# Interface replacements in a nanobody designed against a TRM61 protein

The target is a TACK group archaeal protein containing the C-terminal domain of TRM61, the catalytic subunit of tRNA (adenine(58)-N(1))-methyltransferase. The site spans a helix, neighbouring strands and loops, where hydrophobic side chains and accessible backbone lie among charged residues.

Target sequence: MKVEDGDYVLLYSSKRDKFLVKVKKGKILHTRLGYIKLDDVIGSEYGTEVLTNIGKKFKIARPTFLDFLMKFKRKTQVIYPKDLGLILIYSNVFPGAKVVESGTGSGVLTATLANFVRPSGLVISYEIRKEFIDIARKNLEKAGLEKWVILKNKDITEGIDEDDVDSVVLDMASPWLVVDHAYKALKHGGTLTCFVPTYNQVEKMLKILHSSDFIDILLLDGMVRYYEVKPYAIRPKMHMVGHTGFIIVAKKP

Starting nanobody, 126 residues: EVQLVESGGGLVQPGGSLRLSCAASGRTFSDNSMAWFRQAPGQEREFVAGIHWNGLLKLYADSVRGRFTNSRDNSKNTLYLQMNSLRAEDTAVYYCAALGKNLFTYGTDEKDYDYWGQGTLVTVSS

Structure prediction before any mutation:
């Protein structure tokens, strides 16, 4: 498989010196290890190397979905990969699913959902701020996910236009205002998932869920410990991100 | 690059049924969300029905909901509009349209649709 003009590639020398770049004729990538003419990357096979002007080596790699996510333009707080993974599993998102999401934000959760409903599914994402929709659009295009996303500049608390939805996923300040709308929109057997940062928001959400017809309510958060990866220095990293948010999940019977 | 040809129009009595077809040619049809619009004499063109490229979303104007059914057959590159319980106010030229380059939208605004057929006349009269 060869790199084509306009492809995104990962150019890797080390964890410090790795770059997700869109290759284009005539463009130059400047690094602390010298520069790379992207003309030299076009037509190269993945897994081979390109040299900087001073002879330093970069591997040409196919980007992963996470490589794209980590390079999204961000104007909002974003959900960490560990939480994205938990949301995917507990929301029962699958290829072909119809998923309603709010709020879009910078599009990190939106892209994650879109990646997992391919090839035949769809994510419909609600966002009240036009500015964030514009950011999310660009991020989704970068990741090649635009076909699987509809972006709606609309307040989801006023209602969900879609029906027969497999999963509703809420990343917004007041998800309890959406519970009744979500119940109506969901198929029987569908899930409602939300991500909130505070105990106060959890309390409000749980009160509404317990008074609703949703069942099997689950509350969790997740923590991930990173380790040093060098032989003879394998130990937990000195800094660990603590609490990032709570995940609440419920089912429509 | 998408060329659209409507067919199936004609004269029908009130309460009757008619099925419109829209044959697409050119680029791969299966990647385009599609819609039906109509224009009665002296009126502005109005949205009738829409269908997402993967079939998961269908939209209908309030005036036709429950009476018209939109569908697509990607193996035949054809969009259909089944019209039941027809009324005199359904008399119009019906247009098939395909969504353009903005894949993030799917709506009722004709400005979002870049490709249009020539139309087929439906007359509902006793």
């Amino acid at each position: 498989m060869k790199v084509e003009d306009g492809d995104y590639v990962l150019l890797y020398s080390s964890k410090r010196d790795k770059f997700l770049v869109k290759v284009k004729k005539g463009k130059i990538l400047h690094t602390r290890l010298g520069y790379i003419k992207l003309d030299d990357v076009i037509g190269s096979e993945y897994g081979t190397e390109v040299l900087t002007n001073i002879g330093k080596k970069f591997k040409i790699a196919r980007p992963t979905f996470l490589d794209f996510l980590m390079k999204f333009k961000r104007k909002t707080q974003v959900i960490y990969p560990k939480d994205l993974g938990l949301i995917l599993i507990y929301s029962n998102v699958f290829p072909g699913a119809k998923v309603v999401e709010s709020g879009t934000g910078s599009g990190v959760l939106t892209a994650t959902l879109a990646n997992f409903v391919r090839p035949s599914g769809l994510v419909i994402s609600y966002e009240i701020r036009k500015e964030f929709i514009d950011i999310a659009r660009k991020n989704l295009e970068k990741a090649g996910l635009e076909k699987w996303v509809i972006l709606k500049n609309k307040d989801i608390t006023e209602g969900i236009d879609e029906d027969d939805v497999d999963s509703v996923v809420l990343d917004m300040a007041s998800p309890w205002l959406v519970v009744d709308h979500a119940y109506k929109a969901l198929k029987h057997g569908g899930t409602l998932t939300c991500f909130v940062p505070t105990y106060n928001q959890v309390e409000k959400m749980l009160k509404i869920l317990h008074s609703s017809d949703f069942i099997d309510i689950l509350l969790l958060d997740g923590m991930v410990r990173y380790y040093e990866v060098k032989p003879y220095a394998i130990r937990p990293k000195m800094h660990m991100v603590g609490h990032t948010g709570f995940i609440i999940v419920a089912k429509k019977p | 690059e998408v060329q659209l040809v409507e067919s199936g129009g004609g004269l029908v009595q009130p309460g009757g049924s008619l099925r419109l077809s829209c044959a697409a040619s050119g680029r791969t049809f299966s990647d385009n969300s599609m819609a039906w619009f109509r224009q009665a004499p002296g009126q502005e063109r109005e949205f009738v029905a829409g269908i997402h490229w993967n079939g998961l979303l269908k939209l209908y104007a309030d005036s036709v909901r429950g009476r018209f059914t939109n569908s697509r057959d990607n193996s035949k590159n054809t969009l259909y509009l089944q019209m039941n319980s027809l009324r005199a106010e359904d008399t119009a030229v019906y247009y098939c349209a395909a969504l353009g380059k903005n894949l993030f939208t799917y709506g009722t605004d004709e400005k979002d649709y870049d490709y249009w057929g020539q139309g087929t006349l439906v007359t509902v009269s006793s």

All structures and binding outcomes described here are computed predictions, and none comes from an experiment. Numbering runs sequentially along each chain and follows no antibody scheme. Each round alters the baseline, meaning the best design so far, and is compared with it.

In the starting model, all three of the nanobody's complementarity-determining regions (CDRs) meet the target. CDR1 reaches target Lys147, CDR2 lies around target Gly121, Leu122 and Trp148, and CDR3 sits against the target helix carrying Arg137 and the strand carrying Leu151.

## Round 1: Phe104 to Met

Replacing Phe104 with Met in CDR3 gives a design that outperforms the baseline in silico, and the replacement is kept. Both residues nestle against target Arg137, Leu140, Glu141, Glu146, Val149 and Leu151, and both form a backbone-to-backbone hydrogen bond with Leu151. These unchanged contacts do not explain the gain, although flexible methionine may fit between helix and strand more easily than a rigid ring.

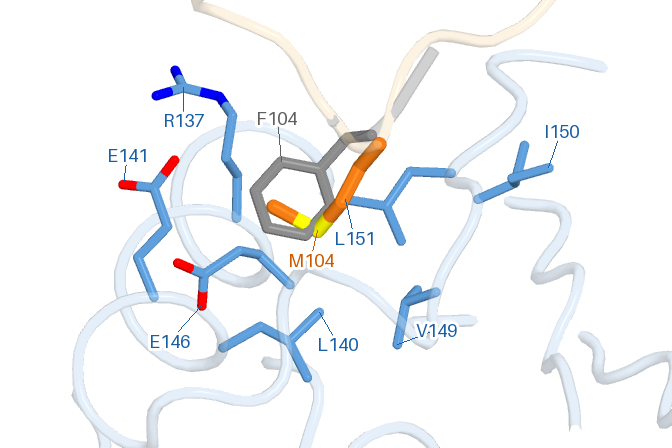
Phe104 to Met, with the old side chain gray, the new one orange and target residues, including Arg137, Leu140 and Leu151, blue. Throughout, dashed lines are the polar contacts of just the one model drawn; a bond that most other predictions lack is treated as absent in the text.

## Round 2: Met104 to Val and Tyr106 to Leu

With Met104 to Val and Tyr106 to Leu in CDR3, the variant underperforms by a wide margin in silico, and neither replacement is retained. In the baseline, Met104 occupies the pocket between helix and strand while Tyr106 rests on target Ile150. The variant cannot be placed reliably, so its contacts are unknown. Valine may be too short for the pocket, but the two effects cannot be separated.

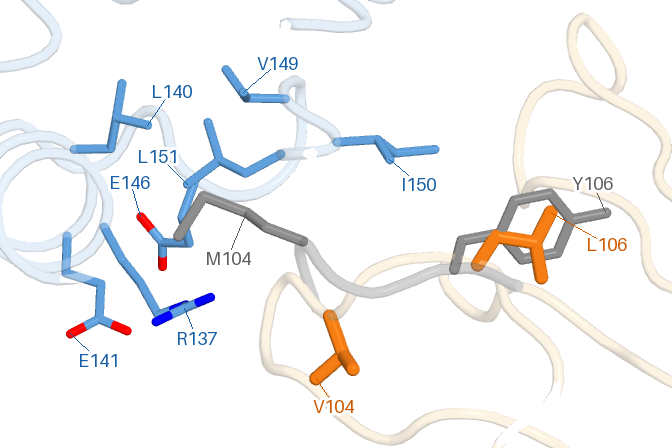
Met104 to Val and Tyr106 to Leu, with target Leu140, Val149, Ile150 and Leu151.

## Round 3: Leu56 to Ser

Leu56 to Ser, in CDR2, greatly underperforms the baseline in silico and is discarded. Leucine lies against target Gly121 and Leu122, and its backbone forms a hydrogen bond with target Lys98. No dependable complex emerges with serine. Since serine could offer the same backbone bond, the loss of nonpolar bulk is the likelier cause.

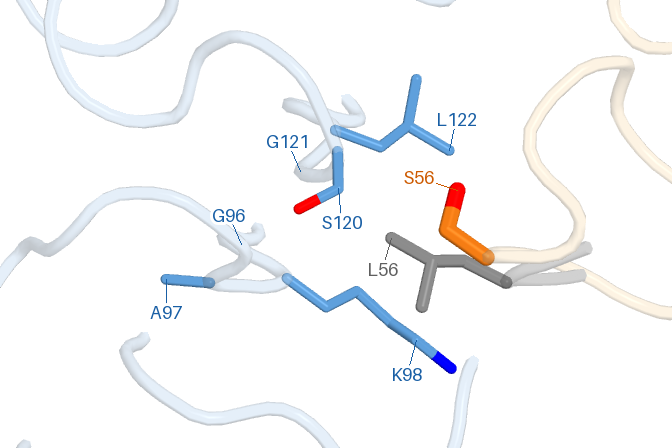
Leu56 to Ser, with target Lys98, Gly121 and Leu122.

## Round 4: Trp53 to Gln and Leu56 to Val

Combining Trp53 to Gln with Leu56 to Val in CDR2 makes the design underperform severely in silico, so the baseline stands. Trp53 lies against target Lys147 and Trp148 and hydrogen-bonds to the Lys147 backbone, while Leu56 covers target Gly121 and Leu122. The variant's position on the target is uncertain. Both replacements reduce nonpolar surface, and either or both could be responsible.

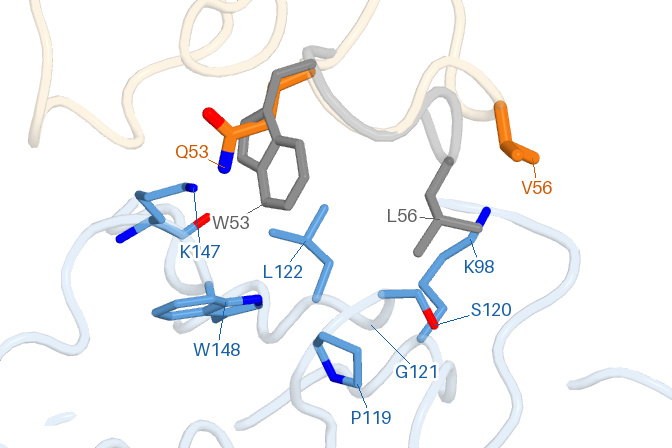
Trp53 to Gln and Leu56 to Val, laid onto the earlier design's pose, with target Gly121, Leu122, Lys147 and Trp148.

## Round 5: Asp31 to Glu

After Asp31 to Glu in CDR1, the design performs about on a par with the baseline in silico, and Asp31 stays. Either carboxylate forms a salt bridge with target Lys147. The flexible lysine probably accommodates the longer side chain without gaining anything from it.

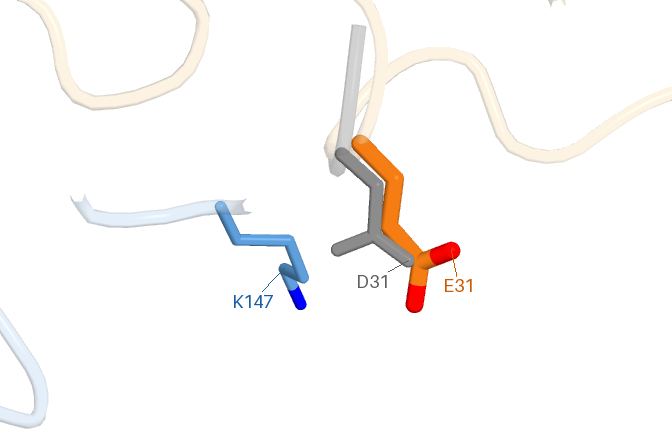
Asp31 to Glu, with target Lys147.

## Round 6: Leu56 to Arg and Leu57 to Tyr

The CDR2 pair Leu56 to Arg and Leu57 to Tyr underperforms heavily in silico and is dropped. Both leucines touch target Leu122 in the baseline, whereas the variant yields no trustworthy arrangement. A charged arginine near target Lys98, or a bulky tyrosine, may suit this small nonpolar patch poorly, though neither is tested alone.

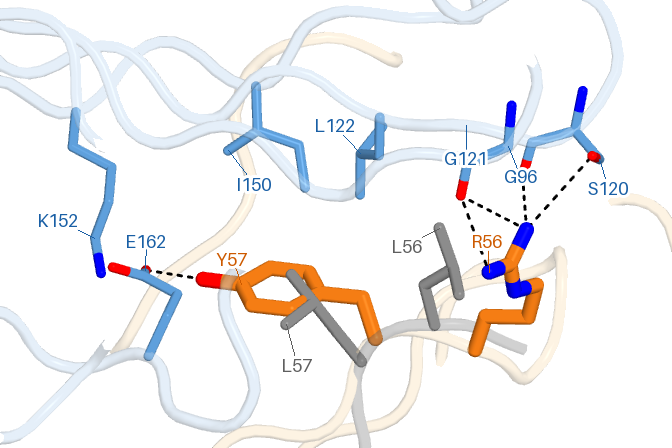
Leu56 to Arg and Leu57 to Tyr, with target Gly121, Leu122, Ile150 and Glu162.

## Round 7: Leu57 to Ala

When Leu57 in CDR2 becomes Ala, the design underperforms in silico, so leucine remains. Leucine rests against target Leu122, which alanine only grazes. The methyl group appears too short to sustain this hydrophobic contact.

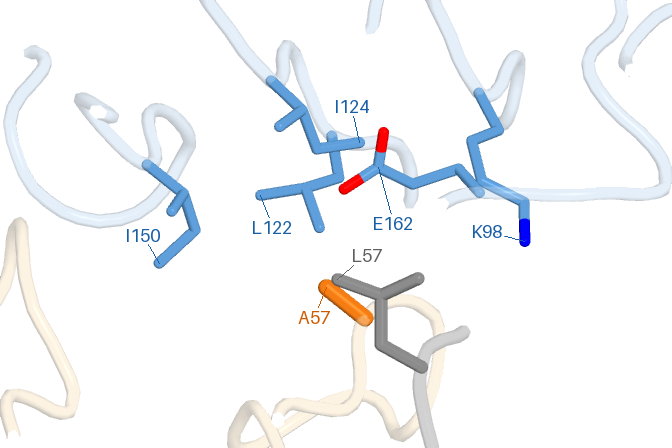
Leu57 to Ala, with target Lys98, Leu122 and Ile150.

## Round 8: Leu103 to Tyr

Leu103 to Tyr, in CDR3, outperforms the baseline in silico and is carried forward alongside Met104. Leucine makes only glancing contact with target Glu146, Lys147 and Val149, while tyrosine settles against Glu146 and Lys147. Its broad ring may cover the carbon portions of these charged side chains, with a hydroxyl that tolerates their polar surroundings.

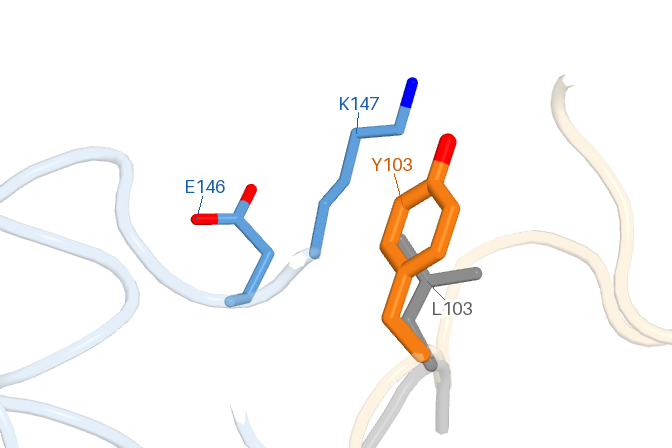
Leu103 to Tyr, with target Glu146 and Lys147.

## Round 9: Met104 to Leu

The design carrying Met104 to Leu in CDR3 underperforms in silico, leaving methionine in place. Leucine still meets target Arg137, Glu146, Val149 and Leu151, but it loses Leu140 and Glu141 on the helix, along with the backbone hydrogen bond to Leu151. Methionine and phenylalanine both make those contacts, which suggests that the pocket calls for reach as well as hydrophobicity.

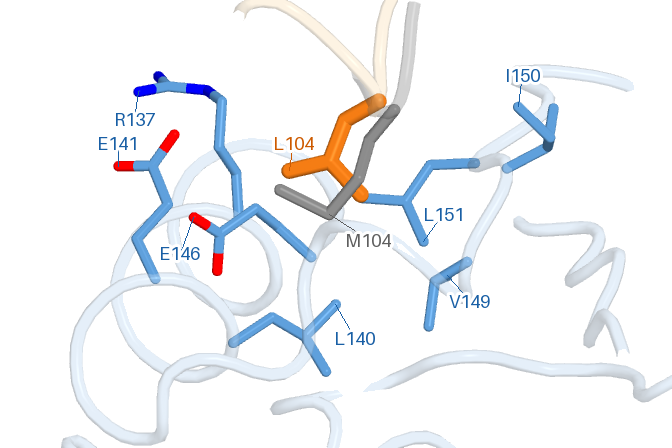
Met104 to Leu, with target Arg137, Leu140, Glu141 and Leu151.

## Round 10: Tyr106 to Pro

Changing Tyr106 to Pro in CDR3 produces a variant that underperforms sharply in silico and is set aside. Tyrosine leans on target Ile150, but the proline variant has no well-defined placement. Proline restricts the backbone and lacks an amide hydrogen, so it may distort the loop that presents Met104.

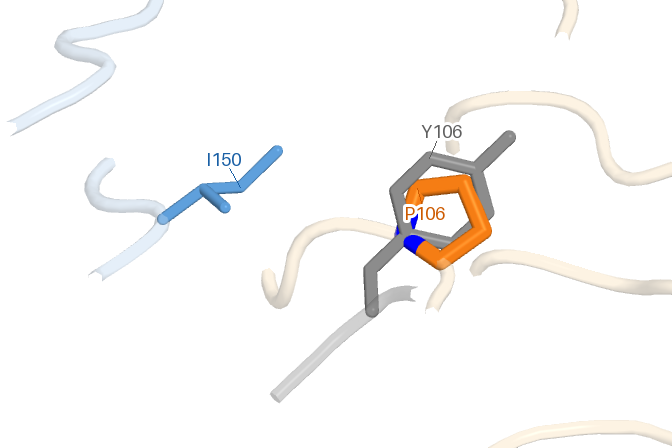
Tyr106 to Pro, laid onto the earlier design's pose, with target Ile150.

## Round 11: His52 to Ser and Tyr103 to Trp

Together, His52 to Ser in CDR2 and Tyr103 to Trp in CDR3 greatly underperform in silico, and the baseline is unchanged. Histidine sits against target Leu122 and Ile150, whereas serine merely brushes Leu122. Tryptophan keeps tyrosine's contacts with target Glu146 and Lys147. This points toward the loss at position 52, although a cost from the larger ring cannot be excluded.

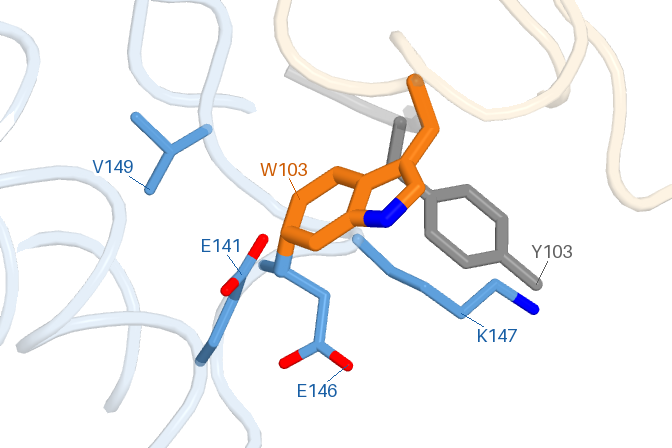
Tyr103 to Trp, with target Glu141, Glu146, Lys147 and Val149.

## Round 12: Met104 to Gly

With Met104 to Gly in CDR3, the design underperforms by a large margin in silico, and Met104 is retained. Glycine has no side chain to take methionine's place among target Leu140, Val149 and Leu151, and no reliable binding geometry is predicted. An empty pocket and a looser loop are both plausible causes.

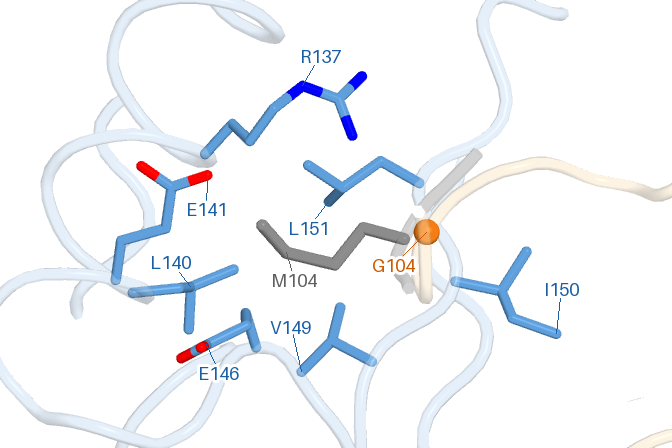
Met104 to Gly, with target Arg137, Leu140, Val149 and Leu151.

## Round 13: Asn54 to Gln

Lengthening Asn54 to Gln in CDR2 causes the design to underperform in silico, so asparagine stays. Asparagine hydrogen-bonds to the backbone of target Gly121. Glutamine keeps that bond, adds another to the backbone of target Pro119 and touches Ser120, but binder Trp53 loses contact with target Trp148. The longer amide may therefore gain its contacts at a neighbour's expense.

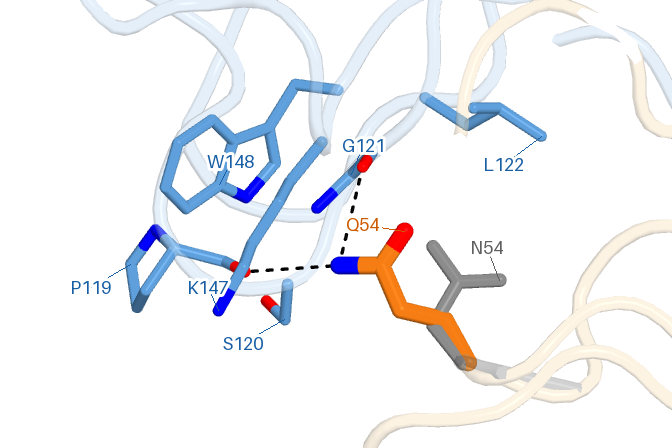
Asn54 to Gln, with target Pro119, Ser120, Gly121 and Trp148.

## Round 14: Tyr103 to Asn and Tyr106 to Glu

Pairing Tyr103 to Asn with Tyr106 to Glu in CDR3 gives a design that outperforms the baseline in silico, and both replacements are kept. Position 103 gives up its contacts with target Glu146 and Lys147 and forms a hydrogen bond from its backbone to target Arg137, while binder Asn102 now meets Glu146. Position 106 leaves target Ile150 to lie against Lys152 and form a salt bridge with it, though this puts its negative charge near target Asp161 and Glu162. The new interactions may outweigh that repulsion, but neither replacement can be credited alone.

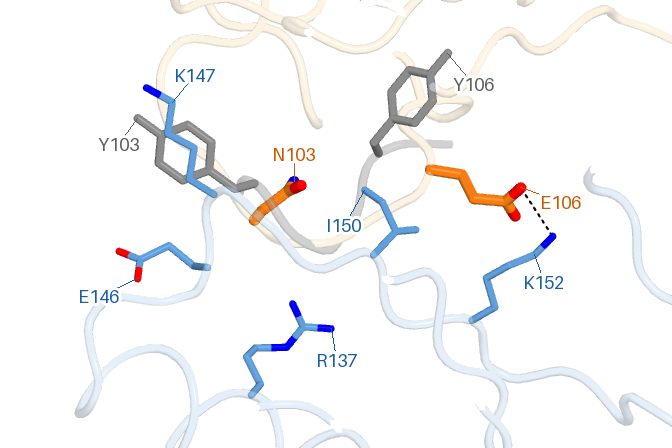
Tyr103 to Asn and Tyr106 to Glu, with target Arg137, Glu146, Lys147, Ile150 and Lys152.

## The final design: Phe104 to Met, Leu103 to Asn and Tyr106 to Glu

The best design overall comes from round 14. It far outperforms the starting nanobody in silico, and its interface is predicted with moderate confidence.

Final sequence: EVQLVESGGGLVQPGGSLRLSCAASGRTFSDNSMAWFRQAPGQEREFVAGIHWNGLLKLYADSVRGRFTNSRDNSKNTLYLQMNSLRAEDTAVYYCAALGKNNMTEGTDEKDYDYWGQGTLVTVSS

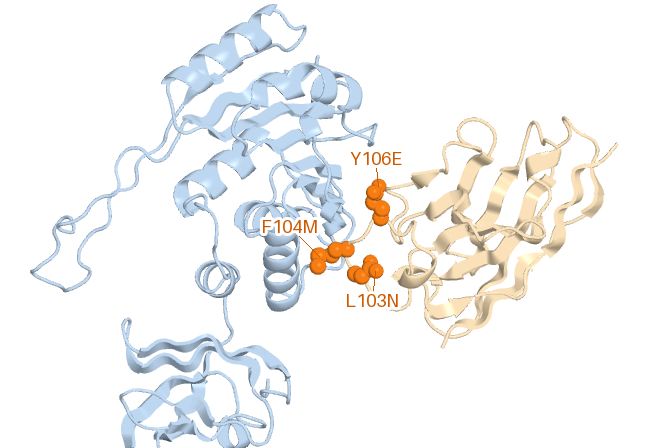
The whole final complex, with the target pale blue, the binder pale orange and the changed side chains Asn103, Met104 and Glu106 as orange spheres.

## What the target wants from a binder

The predictions favor a long hydrophobic side chain at binder position 104, reaching the target helix while its backbone pairs with target Leu151. Methionine does best among those tried. Nearby, Tyr103 improves on leucine, and the polar combination of Asn103 with Glu106, facing target Lys152, does better still.

In CDR2, the predictions favor the starting residues: nonpolar bulk at Leu56, a short amide at Asn54 and, on evidence from paired replacements only, the rings of His52 and Trp53. Leu57 is preferred to alanine, although it is not among the final model's contacts. In CDR1, either acidic residue at position 31 pairs with target Lys147.

The changes to avoid, by these predictions, are shortening the side chain at 104, putting proline at 106, lengthening Asn54 and trimming the side chains that cover target Leu122.